Editing a nanobody against a Pedobacter Aha1-like protein

The target was the Activator of Hsp90 ATPase homologue 1/2-like C-terminal domain-containing protein from Pedobacter.

Target sequence: MRIEKSVLINTTPDKIWKVFTNPLITRKLGGIYKTDWNPDSFFGWQNLSGIQITYGRLLDYRPGEYLKHELFTGKDMQELSSVISYTTMFKHDHTILYATEELFEELTDAEFGDAVSGWEAALQELKKVAESPSDLKIK

Starting nanobody, numbered sequentially along the chain: EVQLVESGGGLVQPGGSLRLSCAASGGSIRRSAMGWFRQAPGKEREFVAAINVLSGRTAYADSVKGRFTISADNSKNTAYLQMNSLKPEDTAVYYCAKFNSLFGEDWGQGTLVTVSS

Structure prediction before any mutation:
Amino acid sequence: MRIEKSVLINTTPDKIWKVFTNPLITRKLGGIYKTDWNPDSFFGWQNLSGIQITYGRLLDYRPGEYLKHELFTGKDMQELSSVISYTTMFKHDHTILYATEELFEELTDAEFGDAVSGWEAALQELKKVAESPSDLKIK
Amino acid sequence: EVQLVESGGGLVQPGGSLRLSCAASGGSIRRSAMGWFRQAPGKEREFVAAINVLSGRTAYADSVKGRFTISADNSKNTAYLQMNSLKPEDTAVYYCAKFNSLFGEDWGQGTLVTVSS
Repeated sequence: MRIEKSVLINTTPDKIWKVFTNPLITRKLGGIYKTDWNPDSFFGWQNLSGIQITYGRLLDYRPGEYLKHELFTGKDMQELSSVISYTTMFKHDHTILYATEELFEELTDAEFGDAVSGWEAALQELKKVAESPSDLKIK
Repeated sequence: EVQLVESGGGLVQPGGSLRLSCAASGGSIRRSAMGWFRQAPGKEREFVAAINVLSGRTAYADSVKGRFTISADNSKNTAYLQMNSLKPEDTAVYYCAKFNSLFGEDWGQGTLVTVSS
């Protein structure tokens, strides 16, 4: 199974990629990515309370262009659940962010629908953060 | 749209027990982490417990280790917090959270737990 989504974001690719890579900006999504940004390193979402939410591995990262990582599942969090990739296409006055998830575990139809809706919600949150001013509110 | 509804809060004496439930609708918890947080009046919301539903991995705040147990029942799309040996300092509004396999989270409205003589 495969999920492909895109979102139009009224900003530059540079600002979009900073949402992924700059923890001061990423935290506006409610967490940060724990990774050293090297291929084969750990790649997972950690919330602001320090709870590791997802477990995965970075496959490919090309700054300003492309991000590809695994998500793990199972008892020991070492079984492949999915592979996620992101890329941007700049259209001189806006950017299209493309996101793809290739699923390697079986989902029910309801679970697949939940995953699709989750992507739509997540990309709208990313759009809001990427389009907002980069300064953090004081207080 | 995901909705989380907490229940099971109430008034209990020190040393007592309560079991909180968090029923999810509009989305499955199976591929999610579920968490409990609490907020006492005038204080910041603090982490209590979390579980990765598929793996069964758990984490607890130091203040509740050995007294509280988080669990999840995927067939009922519900997470639970068993709270034993309750203390007055456990008095708070308890919130359930669902953490997606992507970034972002959903929150419930909260259930009040009061531990008082």

All structures here, and every gain, loss or lack of change, were computed rather than measured.

Trial 1 made the edit R31Q in CDR1, where the arginine formed a salt bridge with target E105, hydrogen-bonded to S81 and lay against L107. The modelled interface deteriorated sharply, and the starting sequence remained the working design. No reliable binding pose emerged. Glutamine can hydrogen-bond but is shorter and uncharged, so losing the salt bridge was a plausible cause.

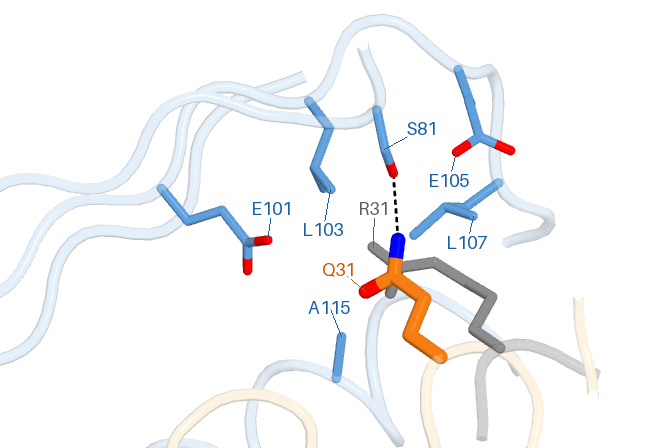
R31Q near target S81, E105 and L107, with the old side chain in gray, the new one in orange and target residues in blue. Each close-up shows one of several predicted models, with close polar atoms joined by dashes; the text follows the consensus of the predictions, so the two can differ.

Trial 2 combined R30G/L102V/F103V. In CDR1, R30 paired with target E105 and E111. In CDR3, L102 rested on target W119 and A122, and F103 on L29, W45, A122 and L126. A large deterioration followed, and the edits were dropped. The nanobody could not be placed with confidence. Removing a charge and shrinking two hydrophobic side chains probably weakened two parts of the interface at once, though their shares could not be separated.

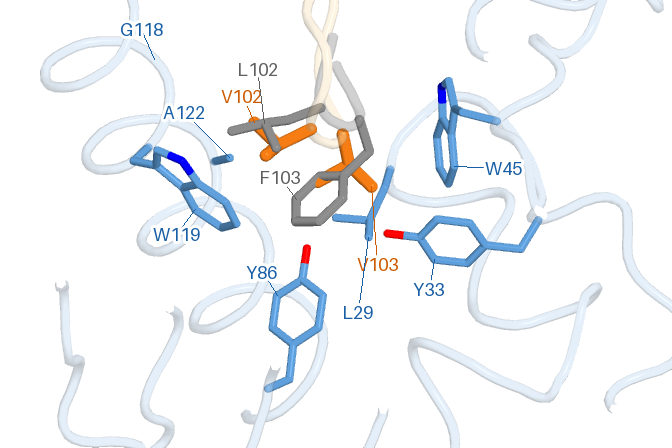
L102V and F103V with target L29, W45, W119 and A122.

Trial 3 introduced S55W/F99L/N100G. S55 in CDR2 lay against target K75 and M77, while in CDR3 F99 packed against N47 and I53, and N100 grazed I53 and T54. The modelled interface deteriorated badly, and none of the edits was kept. With no dependable pose, the cause stayed open. Tryptophan may have crowded the target loop, or leucine may have covered less surface than the phenylalanine ring.

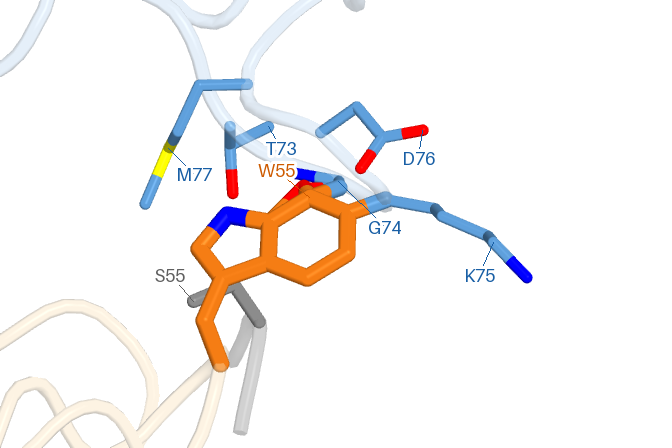
S55W beside the target loop from G74 to M77.

Trial 4 tested N52H in CDR2, where the asparagine made only slight contact with target I53 and M77. The modelled interface improved, and this became the working design. The histidine hydrogen-bonded to the backbone of I53 and packed against Y55 and M77. Its ring likely suited this loop surface by offering both a polar nitrogen and a flat face for packing.

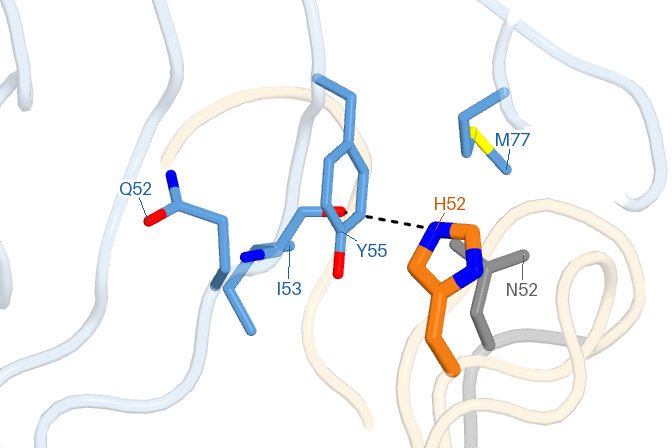
N52H with target Q52, I53, Y55 and M77.

Trial 5 made R31F, replacing the arginine that paired with target E105 and leaned on L107. The result was a steep deterioration, so the arginine stayed. Phenylalanine packed against L107 and E111 but could form no salt bridge. Binder R30 also lost its pairing with E105 and S55 its packing on M77, while R57 gained a hydrogen bond to target Y55. As with glutamine, a neutral side chain seemed a poor match for this acidic patch.

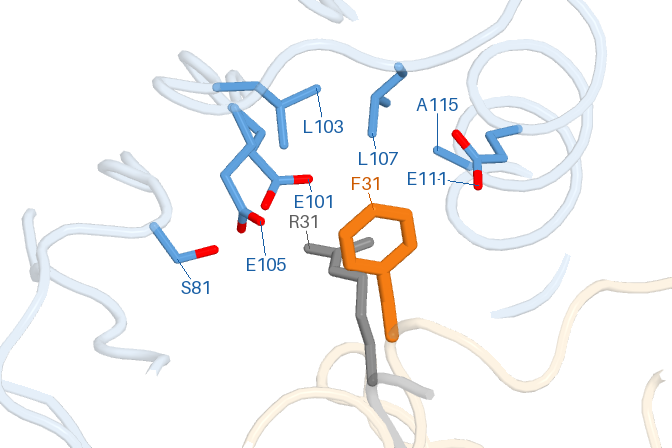
R31F among target E105, L107 and E111.

Trial 6 was A33V, at a CDR1 alanine that only brushed target I53. This improved the modelled interface, and valine joined H52 in the working design. The new side chain packed against I53, its two extra methyl groups probably closing a small hydrophobic gap.

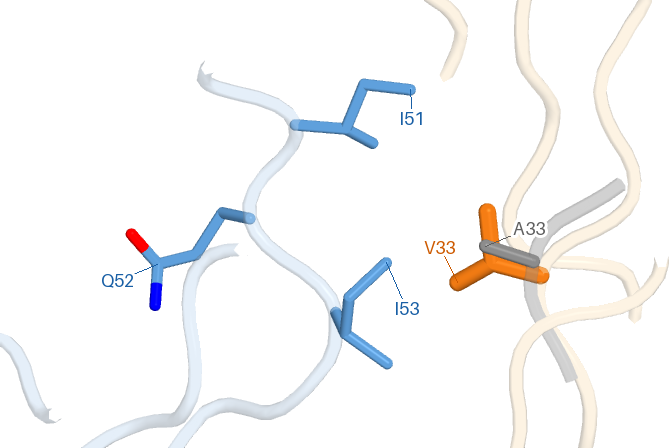
A33V next to target I51, Q52 and I53.

Trial 7 tried S28T in CDR1, where the serine's backbone hydrogen-bonded to D114 on a target helix. The modelled interface was essentially unchanged, and serine was retained. Threonine kept the backbone bond and added another hydrogen bond to D114. Elsewhere, binder S55 gained packing on K75 and F99 on N47. Why these additions brought no benefit was unclear.

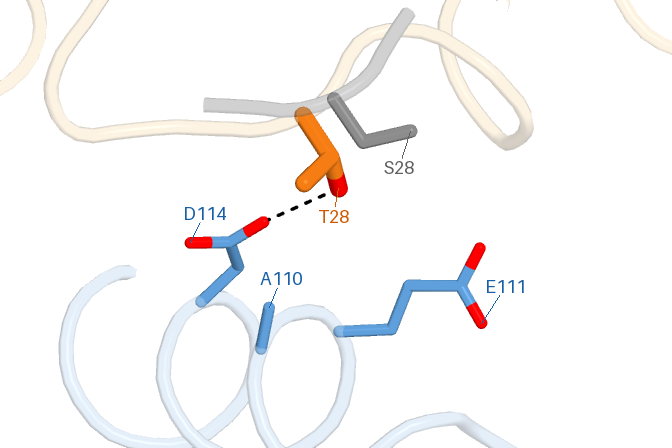
S28T near target A110, E111 and D114.

Trial 8 brought together R31K/H52D/E105S. R31 contacted target E105 and L107, H52 packed against Y55 and M77, and the binder's own E105, in CDR3, lightly touched target G30 and N47. The modelled interface deteriorated greatly, leaving the working design as it was. Lysine preserved the salt bridge and the L107 contact and hydrogen-bonded to T73, but binder R30 lost its bridge to target E105. D52 only skimmed M77, and S105 had no lasting contact. Losing the histidine's packing may have mattered, but no single edit could be blamed.

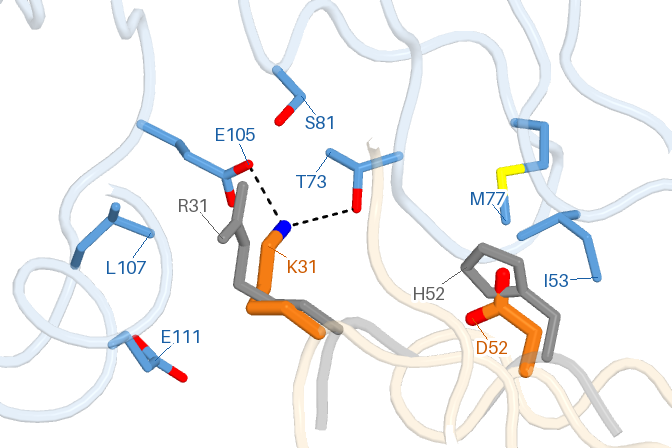
R31K and H52D with target I53, T73, M77, E105 and L107.

Trial 9 made F103I, at the CDR3 ring lying against target L29, W45 and A122. The modelled interface deteriorated, and phenylalanine was kept. Isoleucine touched the same three residues, so the contacts alone did not explain the loss. A smaller, branched side chain may have filled this hydrophobic pocket less well than a flat ring.

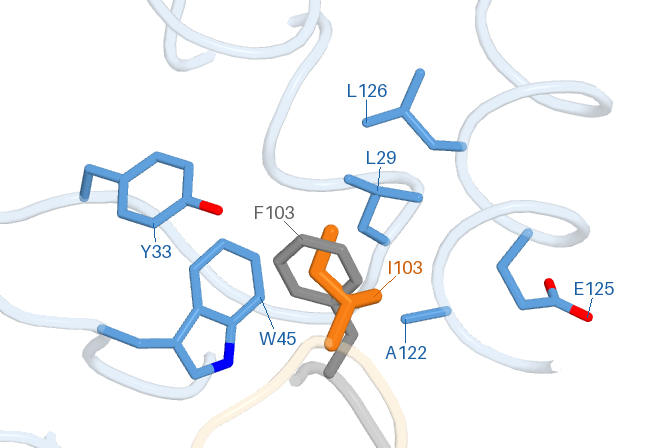
F103I among target L29, W45, A122 and L126.

Trial 10 tested S101E in CDR3, where the serine scarcely reached target T54. The modelled interface held level, and the edit was set aside. The glutamate packed against target L71 but sat close to the target's own E101, so repulsion may have offset the added contact. Binder S55 gained packing on K75, while A50 lost it on I51.

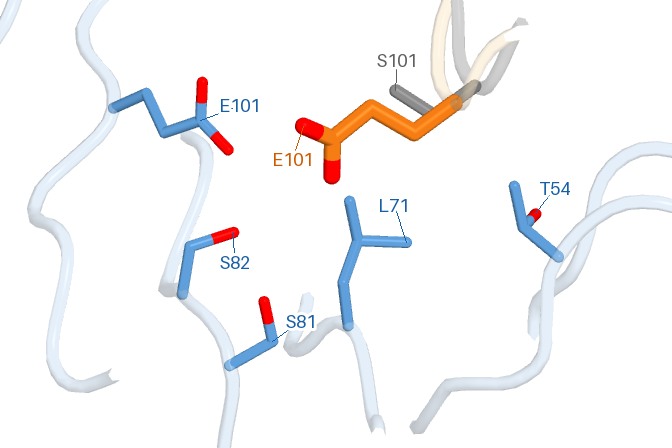
S101E near target T54, L71 and E101.

Trial 11 combined L54I/R57I/E105D. All three binder residues had only marginal contacts: L54 in CDR2 with target T73 and G74, R57 in CDR2 with Y55, D76 and M77, and E105 with G30 and N47. No appreciable change resulted, and the working design stood. I54 packed against G74, I57 brushed Y55 and M77, and D105 held no steady contact. These positions probably contributed little, although opposing effects could have cancelled.

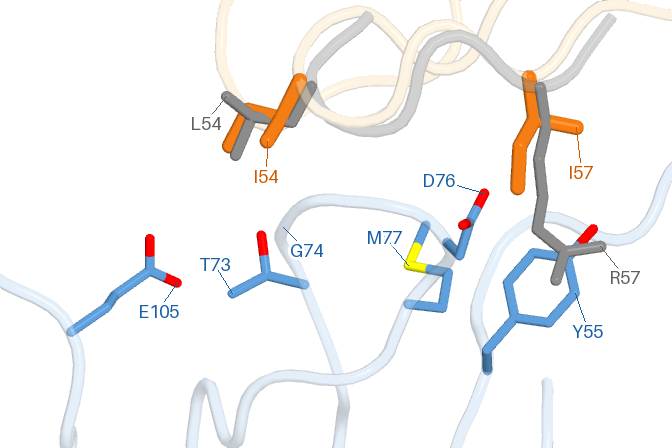
L54I and R57I with target Y55, G74, D76 and M77.

Trial 12 was R30K, at the CDR1 arginine bridging target E105 and E111. The swap caused the modelled interface to deteriorate and was not adopted. Lysine paired with E111 alone. Arginine's broad guanidinium group can probably span two carboxylates more easily than lysine's single amino group, so charge alone appeared insufficient.

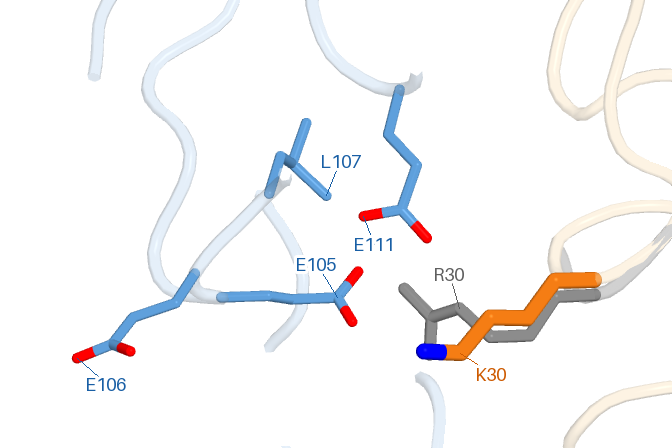
R30K with target E105, L107 and E111.

Trial 13 introduced S55N/N100G/F103W. At this stage S55 lightly touched the target loop from G74 to M77, N100 grazed I53, and F103 lay against L29, W45 and A122. The modelled interface improved, and all three edits entered the working design. Tryptophan kept those pocket contacts, added F20, Y33, Y86, E125 and L126, and hydrogen-bonded to the backbone of A122. N55 packed against K75, while G100 remained marginal. Binder F47 gained packing on S49 and F99 on N47, whereas A50 lost it on I51 and H52 on M77. Fuller occupation of the pocket was an attractive explanation, but the gain belonged to the three edits together.

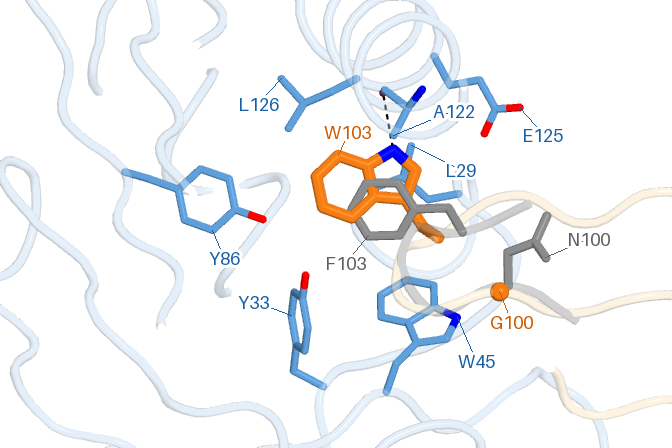
F103W and N100G, shown with target L29, Y33, W45, Y86, A122 and L126.

Trial 14 made A50W/S101G/G104F. Each old residue had only a faint contact: A50 in CDR2 with target I51, and in CDR3, S101 with T54 and L71 and G104 with L29 and E125. The modelled interface suffered a large deterioration, and the edits were discarded. W50 packed against I51, F104 against A121 and framework F37 against S49, while G101 stayed peripheral. However, binder F47 lost its packing on S49, F99 on N47 and W103 on Y86. The added bulk may have displaced existing contacts, or moving a glycine may have reshaped CDR3.

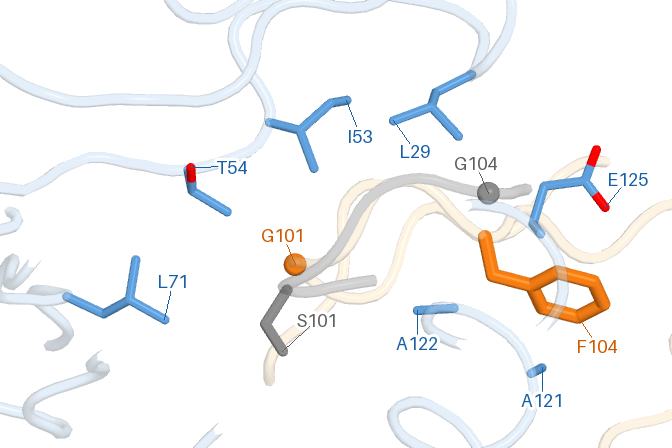
G104F and S101G with target L29, T54, L71, A121 and E125.

Trial 15 tested W103Y, replacing the tryptophan that spanned the pocket from target F20 to L126 and bonded to the backbone of A122. With this edit the modelled interface deteriorated, so tryptophan stayed. Tyrosine retained L29, W45, A122 and L126 but lost F20, Y33, Y86, E125 and the hydrogen bond. New packing by binder A50, N55 and L102 did not compensate, and F47 lost its packing on S49. This single edit supported the idea that the indole's size and NH group suited the pocket.

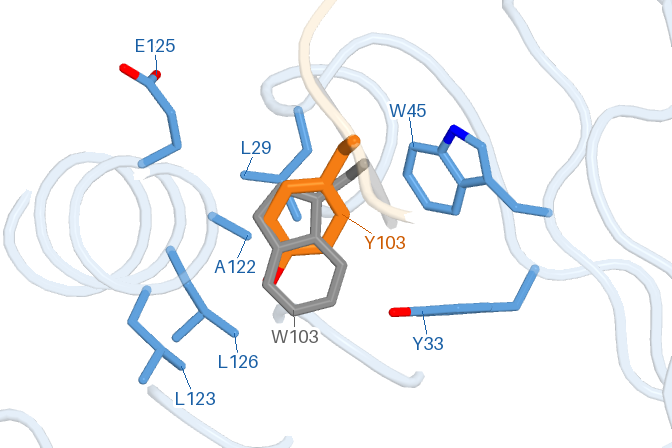
W103Y among target L29, Y33, W45, A122, E125 and L126.

The best design overall came from trial 13 and carried A33V/N52H/S55N/N100G/F103W. Its modelled interface was confidently predicted and greatly improved over the start.

Final sequence: EVQLVESGGGLVQPGGSLRLSCAASGGSIRRSVMGWFRQAPGKEREFVAAIHVLNGRTAYADSVKGRFTISADNSKNTAYLQMNSLKPEDTAVYYCAKFGSLWGEDWGQGTLVTVSS

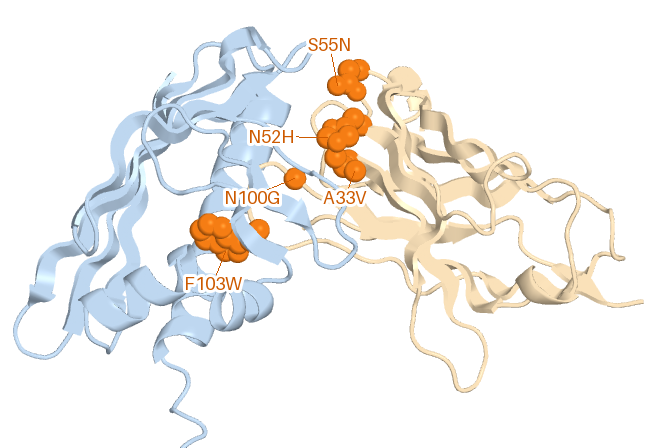
The whole final complex, with the target in pale blue, the binder in pale orange and side chains that differ from the start as orange spheres.

Against this target, the predictions favor a large aromatic at binder position 103, with tryptophan the best tried, filling the pocket lined by target F20, L29, Y33, W45, Y86, A122 and L126. Beside it, binder L102 covers target W119 and A122. They also favor arginines at binder positions 30 and 31, paired in the final model with target E111 and E105 respectively, while the backbone of binder S28 bonds to D114.

Around the target's I53 loop, the predictions favor close packing from valine at binder position 33 and histidine at 52, which in the final model bonds to the backbone of target Q52. Binder F47 and F99 cover the adjoining surface, and N55 rests on target K75. The predictions disfavor neutral residues at 31, lysine at 30, and isoleucine or tyrosine at 103. Bulky aromatics at 50, 55 and 104 also warrant caution, though they were tested only alongside other edits.